Biochemist: The target is arsenate reductase: MSDITIYHNPKCGTSRNTLEMIRNSGTEPQVIEYLKTPPTREQLVALIAASGLPVRELIRSKEALFTELGLADPTKTDDELIDAMIAHPILMNRPIVVTPLGIRLCRPAEVVREILPQPR

The starting nanobody, numbered sequentially along its chain, is: DVQLVESGGGLVQPGGSLRLSCAASGFTFSDYSMGWFRQAPGKEREFIGSIDRSKGSTFYAVSEKGRFTISRDNSKNTLYLQMNSLRPEDTAVYYCAAWRTDNHVLILYWGQGTLVTVSS

Structure prediction before any mutation:
């Protein structure tokens, strides 16, 4: 069974390119459309922590909702940003990929190569 | 109950070596990918490297390449990190993590950490 999971948005070019790279490596990943099946808060916290990136890199500042909710304010805490992403999954940055070798936000899509198993 | 318990941290002089261990219980160790992370004071948690459950393939962050070696002993439910040529910049709390995906859900466990201090 596949050991690779992608938190995917099919309307996002980077997400589609990342998925194609995974498939071209010879693995059909488990695809989670996080807008339809969002992670729980605990799962999102785990994904962010394991990505090794600040919470602000895991939130999409390009969304109109980001501005409408005042999330640019540097005094917003990590918990406030995470709560916003849980309330509004469109704010989650993507794609996040989980493999046996790690967890990465794959922006650009080529980052996924760091955690893909080597072909034999 | 799941536990990951890191040990082997301590004070070491620059250029020295340290071997960290992570003892696991409460889950089937051989089903999980394992990894090491660290967090220096005032910084985000940083990925060091990982080892998958199959064939023991490893991946290391570029900045750690060549100084650190990850291994696992499934008969002892233990993950290891051999750290050589230690530098003051390696001072951090070191965490082990275990992960896998079950029915599209990320399962991720963390240890409580062991402090490594590299100082003259």
């Amino acid at each position: 069974m596949s050991d690779i999971t992608i938190y995917h948005n099919p309307k996002c070019g980077t997400s589609r390119n990342t998925l194609e790279m995974i498939r071209n490596s010879g693995t059909e990943p488990q695809v989670i459309e996080y807008l339809k099946t969002p992670p729980t808060r605990e799962q999102l916290v785990a994904l962010i922590a394991a990505s090794g990136l600040p919470v602000r890199e895991l939130i999409r500042s390009k969304e109109a909702l980001f501005t409408e909710l005042g999330l640019a304010d540097p005094t917003k805490t990590d918990d406030e940003l995470i709560d916003a992403m849980i309330a509004h999954p469109i704010l989650m940055n993507r794609p996040i990929v989980v493999t046996p070798l790690g967890i990465r936000l794959c922006r650009p899509a080529e980052v996924v190569r760091e955690i893909l198993p080597q072909p034999r | 109950d799941v536990q990951l318990v890191e040990s082997g941290g301590g004070l070491v002089q620059p250029g020295g070596s340290l071997r960290l261990s992570c003892a696991a219980s409460g889950f089937t160790f051989s089903d999980y990918s394992m990894g090491w992370f660290r967090q220096a004071p005032g910084k985000e948690r940083e990925f060091i490297g990982s080892i998958d459950r199959s064939k023991g393939s490893t991946f290391y962050a570029v900045s750690e390449k060549g100084r650190f070696t990850i291994s696992r002993d499934n008969s002892k439910n233990t993950l290891y990190l051999q750290m050589n040529s230690l530098r003051p910049e390696d001072t951090a709390v070191y965490y082990c993590a275990a992960w896998r995906t079950d029915n599209h859900v990320l399962i991720l466990y963390w240890g409580q950490g062991t402090l490594v201090t590299v100082s003259s």

Structural biologist: Every structure and outcome here is a computed prediction, with no experimental confirmation.

Biochemist: Does S50T leave the binder's affinity intact?

Structural biologist: No, predicted affinity drops. S50, in the binder's CDR2, rests against target L101 and hydrogen-bonds to its backbone. Threonine keeps the hydroxyl but adds a methyl, which may crowd that bond, though the variant cannot be placed reliably.

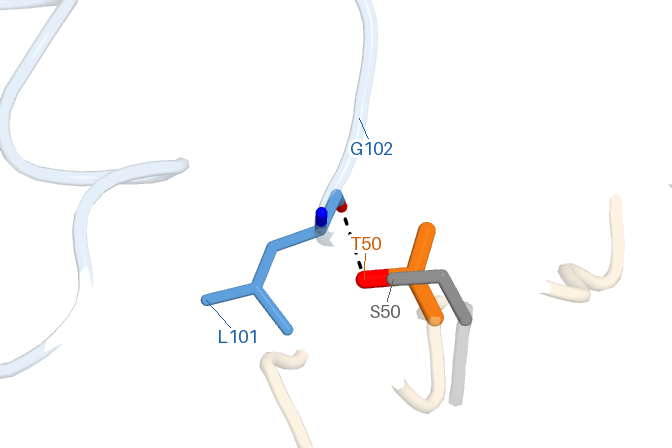
S50T beside target L101 and G102, with the old side chain gray, the new one orange and target residues blue. Here and below, any dashes link polar atoms that lie close in one sampled model; a bond that most other predictions lack is treated as absent in the text.

Biochemist: Tell me what F59T does to affinity.

Structural biologist: It is predicted to lower it. The CDR2 phenylalanine lies against target L101 and E114. The new arrangement is uncertain, but threonine is probably too small to cover that surface.

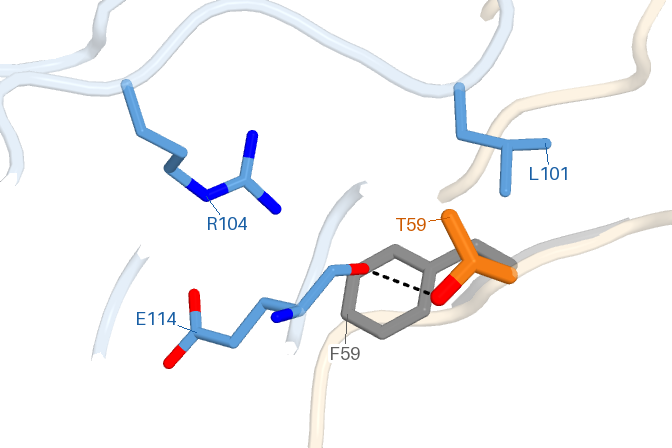
F59T with target L101, R104 and E114.

Biochemist: Is H104F/V105L worth pursuing?

Structural biologist: No, it is expected to bind worse. In CDR3, H104 leans on target Q30 and I32, while V105 grazes target Q43. Both side chains grow, but with no dependable pose I cannot blame either individually.

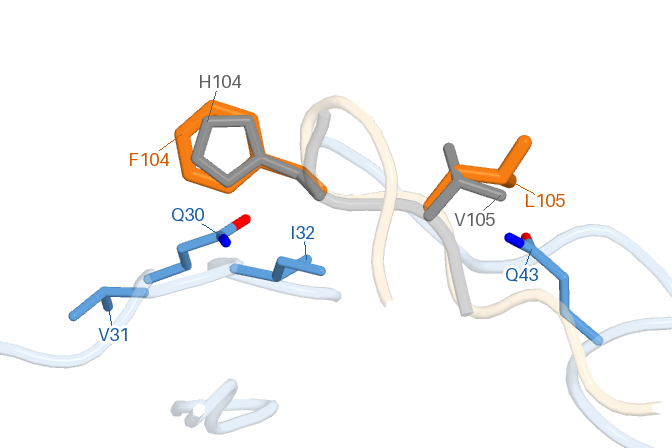
H104F/V105L with target Q30, I32 and Q43.

Biochemist: Say what D52K does to the interaction.

Structural biologist: It greatly loosens the modelled interaction. D52 in CDR2 sits against target P100. Lysine's placement is unresolved; its length or its reversed charge could be the difficulty.

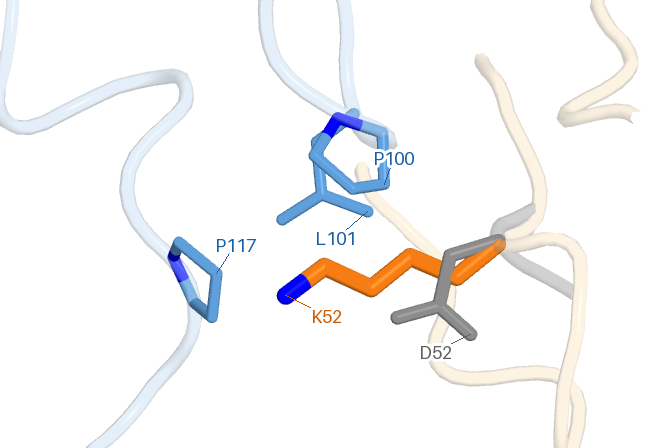
D52K laid onto the earlier pose, with target P100, L101 and P117.

Biochemist: Is it true, as my colleague thinks, that D52Y binds more poorly than the best design so far?

Structural biologist: Yes, far more poorly in the prediction. No clear pose emerges, but tyrosine is neutral, so positive charge cannot explain both losses. Bulk beside target P100, or removal of the carboxylate, could.

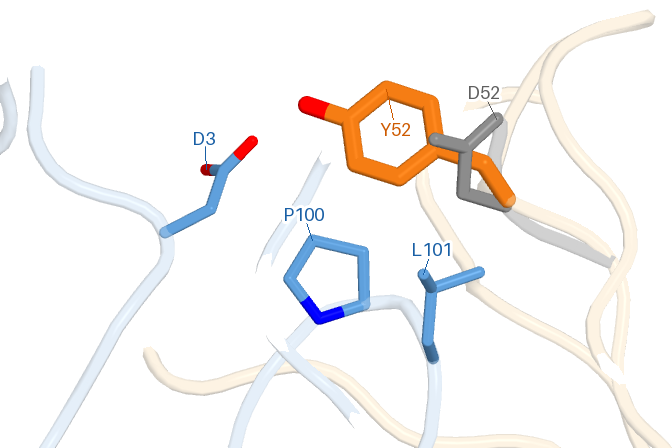
D52Y laid onto the earlier pose, with target D3, P100 and L101.

Biochemist: Does T101S make this a weaker binder?

Structural biologist: Yes, weaker as modelled. T101 in CDR3 only brushes target T5, Q30 and V98, so its contacts explain little, and serine's are uncertain. Threonine's branching may help shape the loop.

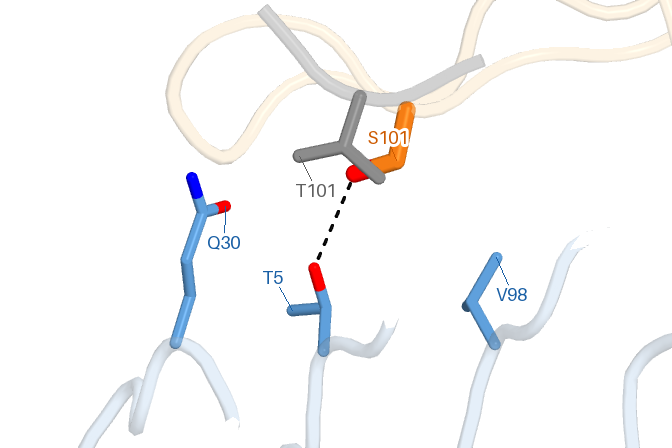
T101S with target T5, Q30 and V98.

Biochemist: Does D52Q leave affinity intact?

Structural biologist: No, computed affinity drops, though less than with lysine or tyrosine. Glutamine stays polar but is longer and uncharged. Without a trustworthy pose, I can only infer that a short acidic residue suits the spot beside target P100.

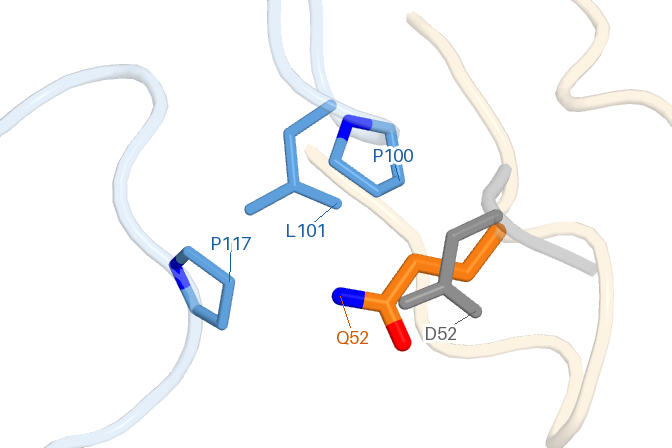
D52Q with target P100, L101 and P117.

Biochemist: Tell me what T101S/H104R does to affinity.

Structural biologist: It sharply lowers predicted affinity. The loss exceeds that of T101S alone, suggesting that arginine adds harm. A long cation may fit poorly where histidine meets target Q30 and I32, although the new contacts are unresolved.

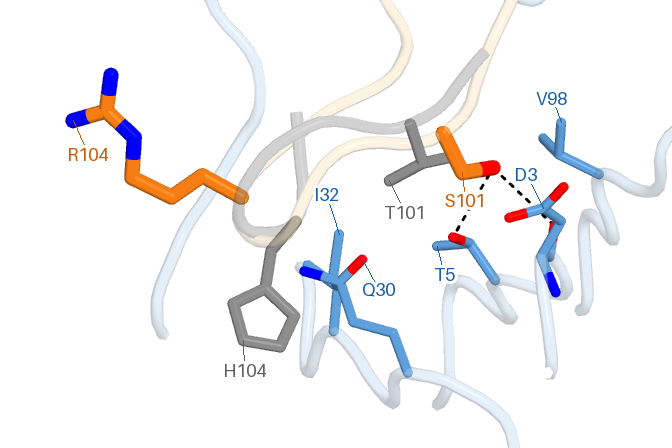
T101S/H104R with target T5, Q30, I32 and V98.

Biochemist: Is S57M/T101Q worth pursuing?

Structural biologist: No, it is predicted to bind worse, so the starting design stays. Binder S57 skims target L101, and binder T101 is also only lightly engaged. Both replacements are longer, neither is confidently placed, and their effects cannot be separated.

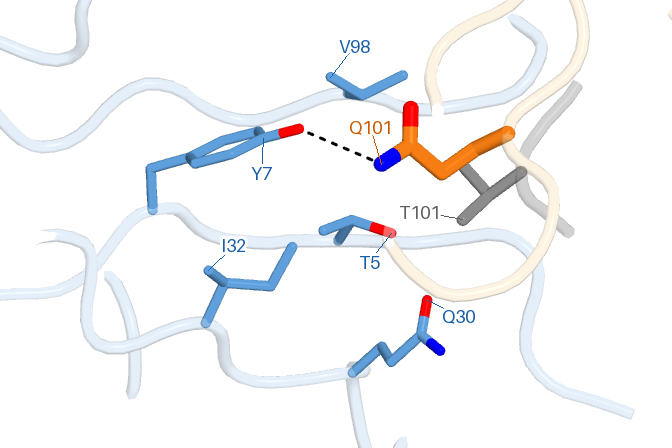
T101Q with target T5, Y7, Q30, I32 and V98.

Biochemist: Say what S57Q/H104G does to the interaction.

Structural biologist: It greatly tightens the predicted interaction, giving the best design so far. Where serine hardly reaches target L101, Q57 in CDR2 lies along target L101, P117 and Q118 and hydrogen-bonds to the Q118 backbone. Binder G104 trades histidine's packing against target Q30 and I32 for a hydrogen bond from its own backbone to target T5. Glutamine's reach and glycine's close approach may both help, but this step isolates neither. Both carry forward.

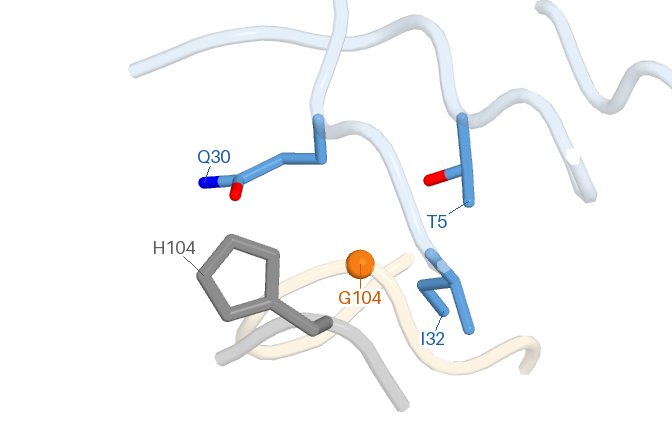
H104G with target T5, Q30 and I32.

Biochemist: My colleague thinks adding V105I weakens binding. Is that so?

Structural biologist: No, it is expected to bind more strongly, and it is kept. In this background binder V105 already presses against target Q43, as does isoleucine. With the same partner, the contacts leave the gain unexplained; the extra carbon may fill space better while preserving valine's branching.

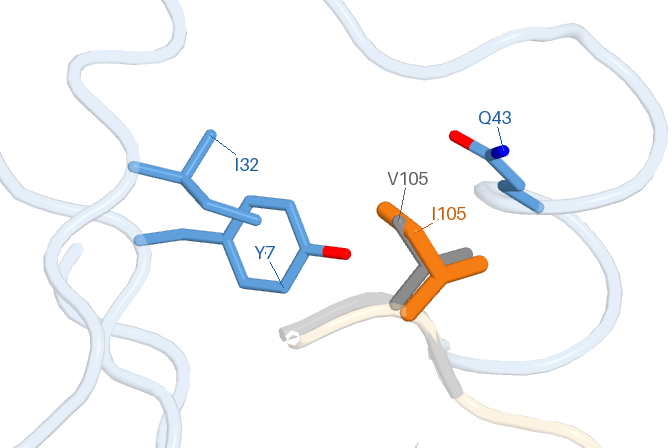
V105I with target Y7, I32 and Q43.

Biochemist: Does I51T/Q57H make a weaker binder?

Structural biologist: Yes, weaker by prediction. Binder position 51 only grazes target P100 either way. H57 loses glutamine's packing and hydrogen bond at target Q118, and scarcely reaches target L101 and P117. That plausibly explains the drop, though I51T could contribute by unsettling CDR2.

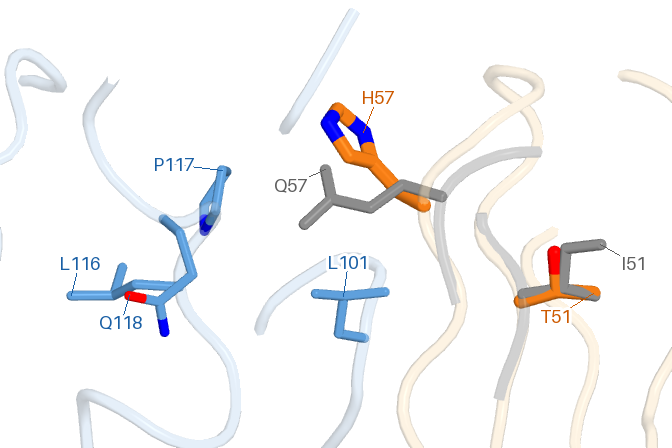
I51T/Q57H with target L101, L116, P117 and Q118.

Biochemist: Does S33L/D52M leave affinity intact?

Structural biologist: No, modelled affinity falls steeply. S33 in CDR1 nestles against target P100 and hydrogen-bonds to its backbone, a bond leucine's side chain cannot make. Binder D52 now touches target P100 and L101 only lightly, but methionine again replaces a short acid with something longer. The pose is uncertain, and either substitution could be responsible.

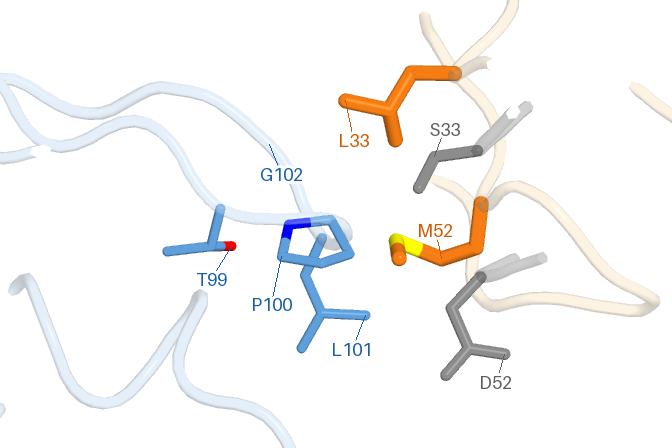
S33L/D52M with target T99, P100, L101 and G102.

Biochemist: Tell me what W99I does to affinity.

Structural biologist: It lowers predicted affinity by a wide margin. W99 in CDR3 spreads across target P100, L101, G102 and I103 and hydrogen-bonds to the backbone of target T99. The variant has no reliable pose, but isoleucine lacks both the broad ring and its NH donor, which probably suit this stretch.

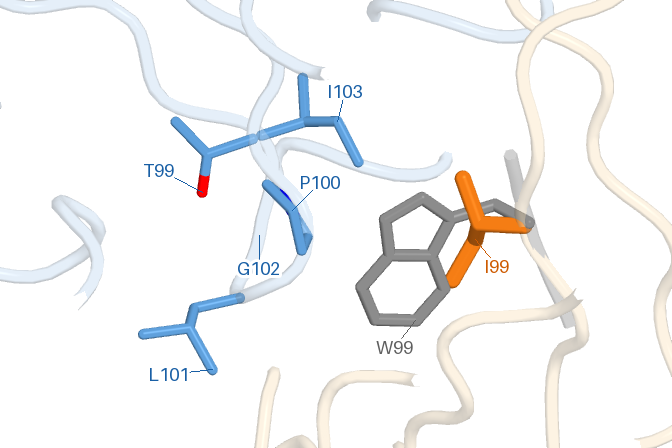
W99I laid onto the earlier pose, with target T99 through I103.

Biochemist: Is L108F worth pursuing?

Structural biologist: No, it is computed to bind far worse. The CDR3 leucine rests on A46 in a target helix, whereas phenylalanine meets target A50 and I103 instead. The rigid ring may fit leucine's place poorly, and its new hydrophobic contacts apparently do not compensate.

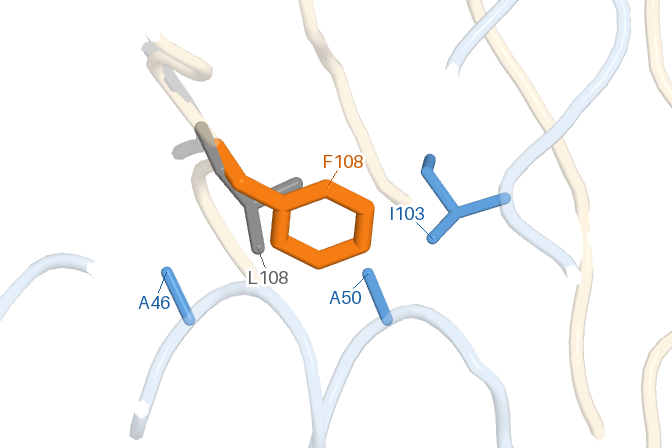
L108F with target A46, A50 and I103.

Biochemist: Say what K55G does to the interaction.

Structural biologist: It tightens the modelled interaction and carries forward. In this background, neither lysine nor glycine at this CDR2 position touches the target consistently. However, binder Q57 gains a hydrogen bond to the backbone of target L116, so glycine may act indirectly by letting the loop settle.

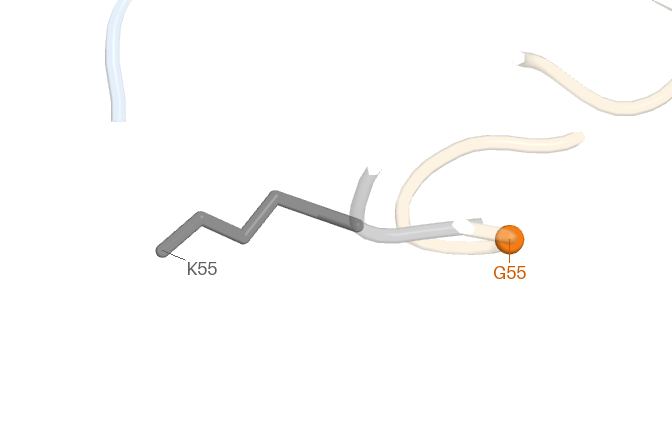
K55G with the old binder laid onto the new pose and no target residue close enough to draw.

Biochemist: Does S50Y bind more poorly than the best design so far, as my colleague thinks?

Structural biologist: Yes, predicted binding is much weaker. Binder S50 still tucks against target L101 and bonds to its backbone. Tyrosine cannot be placed with confidence, but like threonine it keeps a hydroxyl and adds bulk, suggesting that space here is tight.

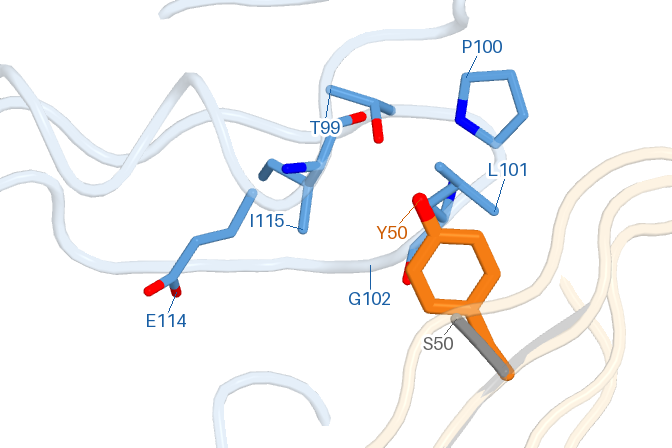
S50Y laid onto the earlier pose, with target P100, L101, G102, E114 and I115.

Biochemist: Which design comes out best overall?

Structural biologist: The one carrying K55G/S57Q/H104G/V105I, which has a confidently modelled interface and is predicted to bind far better than the start: DVQLVESGGGLVQPGGSLRLSCAASGFTFSDYSMGWFRQAPGKEREFIGSIDRSGGQTFYAVSEKGRFTISRDNSKNTLYLQMNSLRPEDTAVYYCAAWRTDNGILILYWGQGTLVTVSS

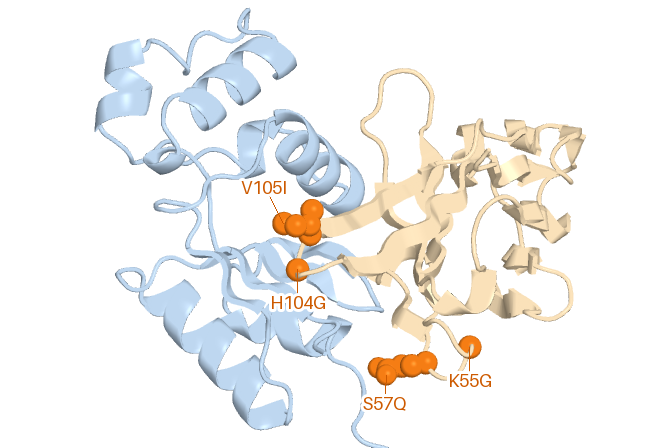
The final complex, with the target pale blue, the binder pale orange and side chains that differ from the start as orange spheres.

Biochemist: What does this target want from a binder?

Structural biologist: The predictions favor hydrogen bonds to its exposed backbone, backed by close packing. Around target T99 through I103, that means the binder's broad W99, a small serine at 50 and probably another at 33. Along target E114 through Q118, they favor aromatic F59 and a long polar glutamine at 57, with glycine at 55 nearby. In CDR3 they favor threonine at 101, isoleucine at 105 and leucine at 108, the last two facing the target helix, plus glycine at 104, which is assessed only alongside Q57.

The binder's R53 salt bridge to target D3, and the helix contacts of its F37, L106 and W110, also belong to the modelled interface, though no step probes them. The predictions argue against enlarging binder positions 50 or 108, replacing the short acid at 52, or shrinking 59, 99 or 101.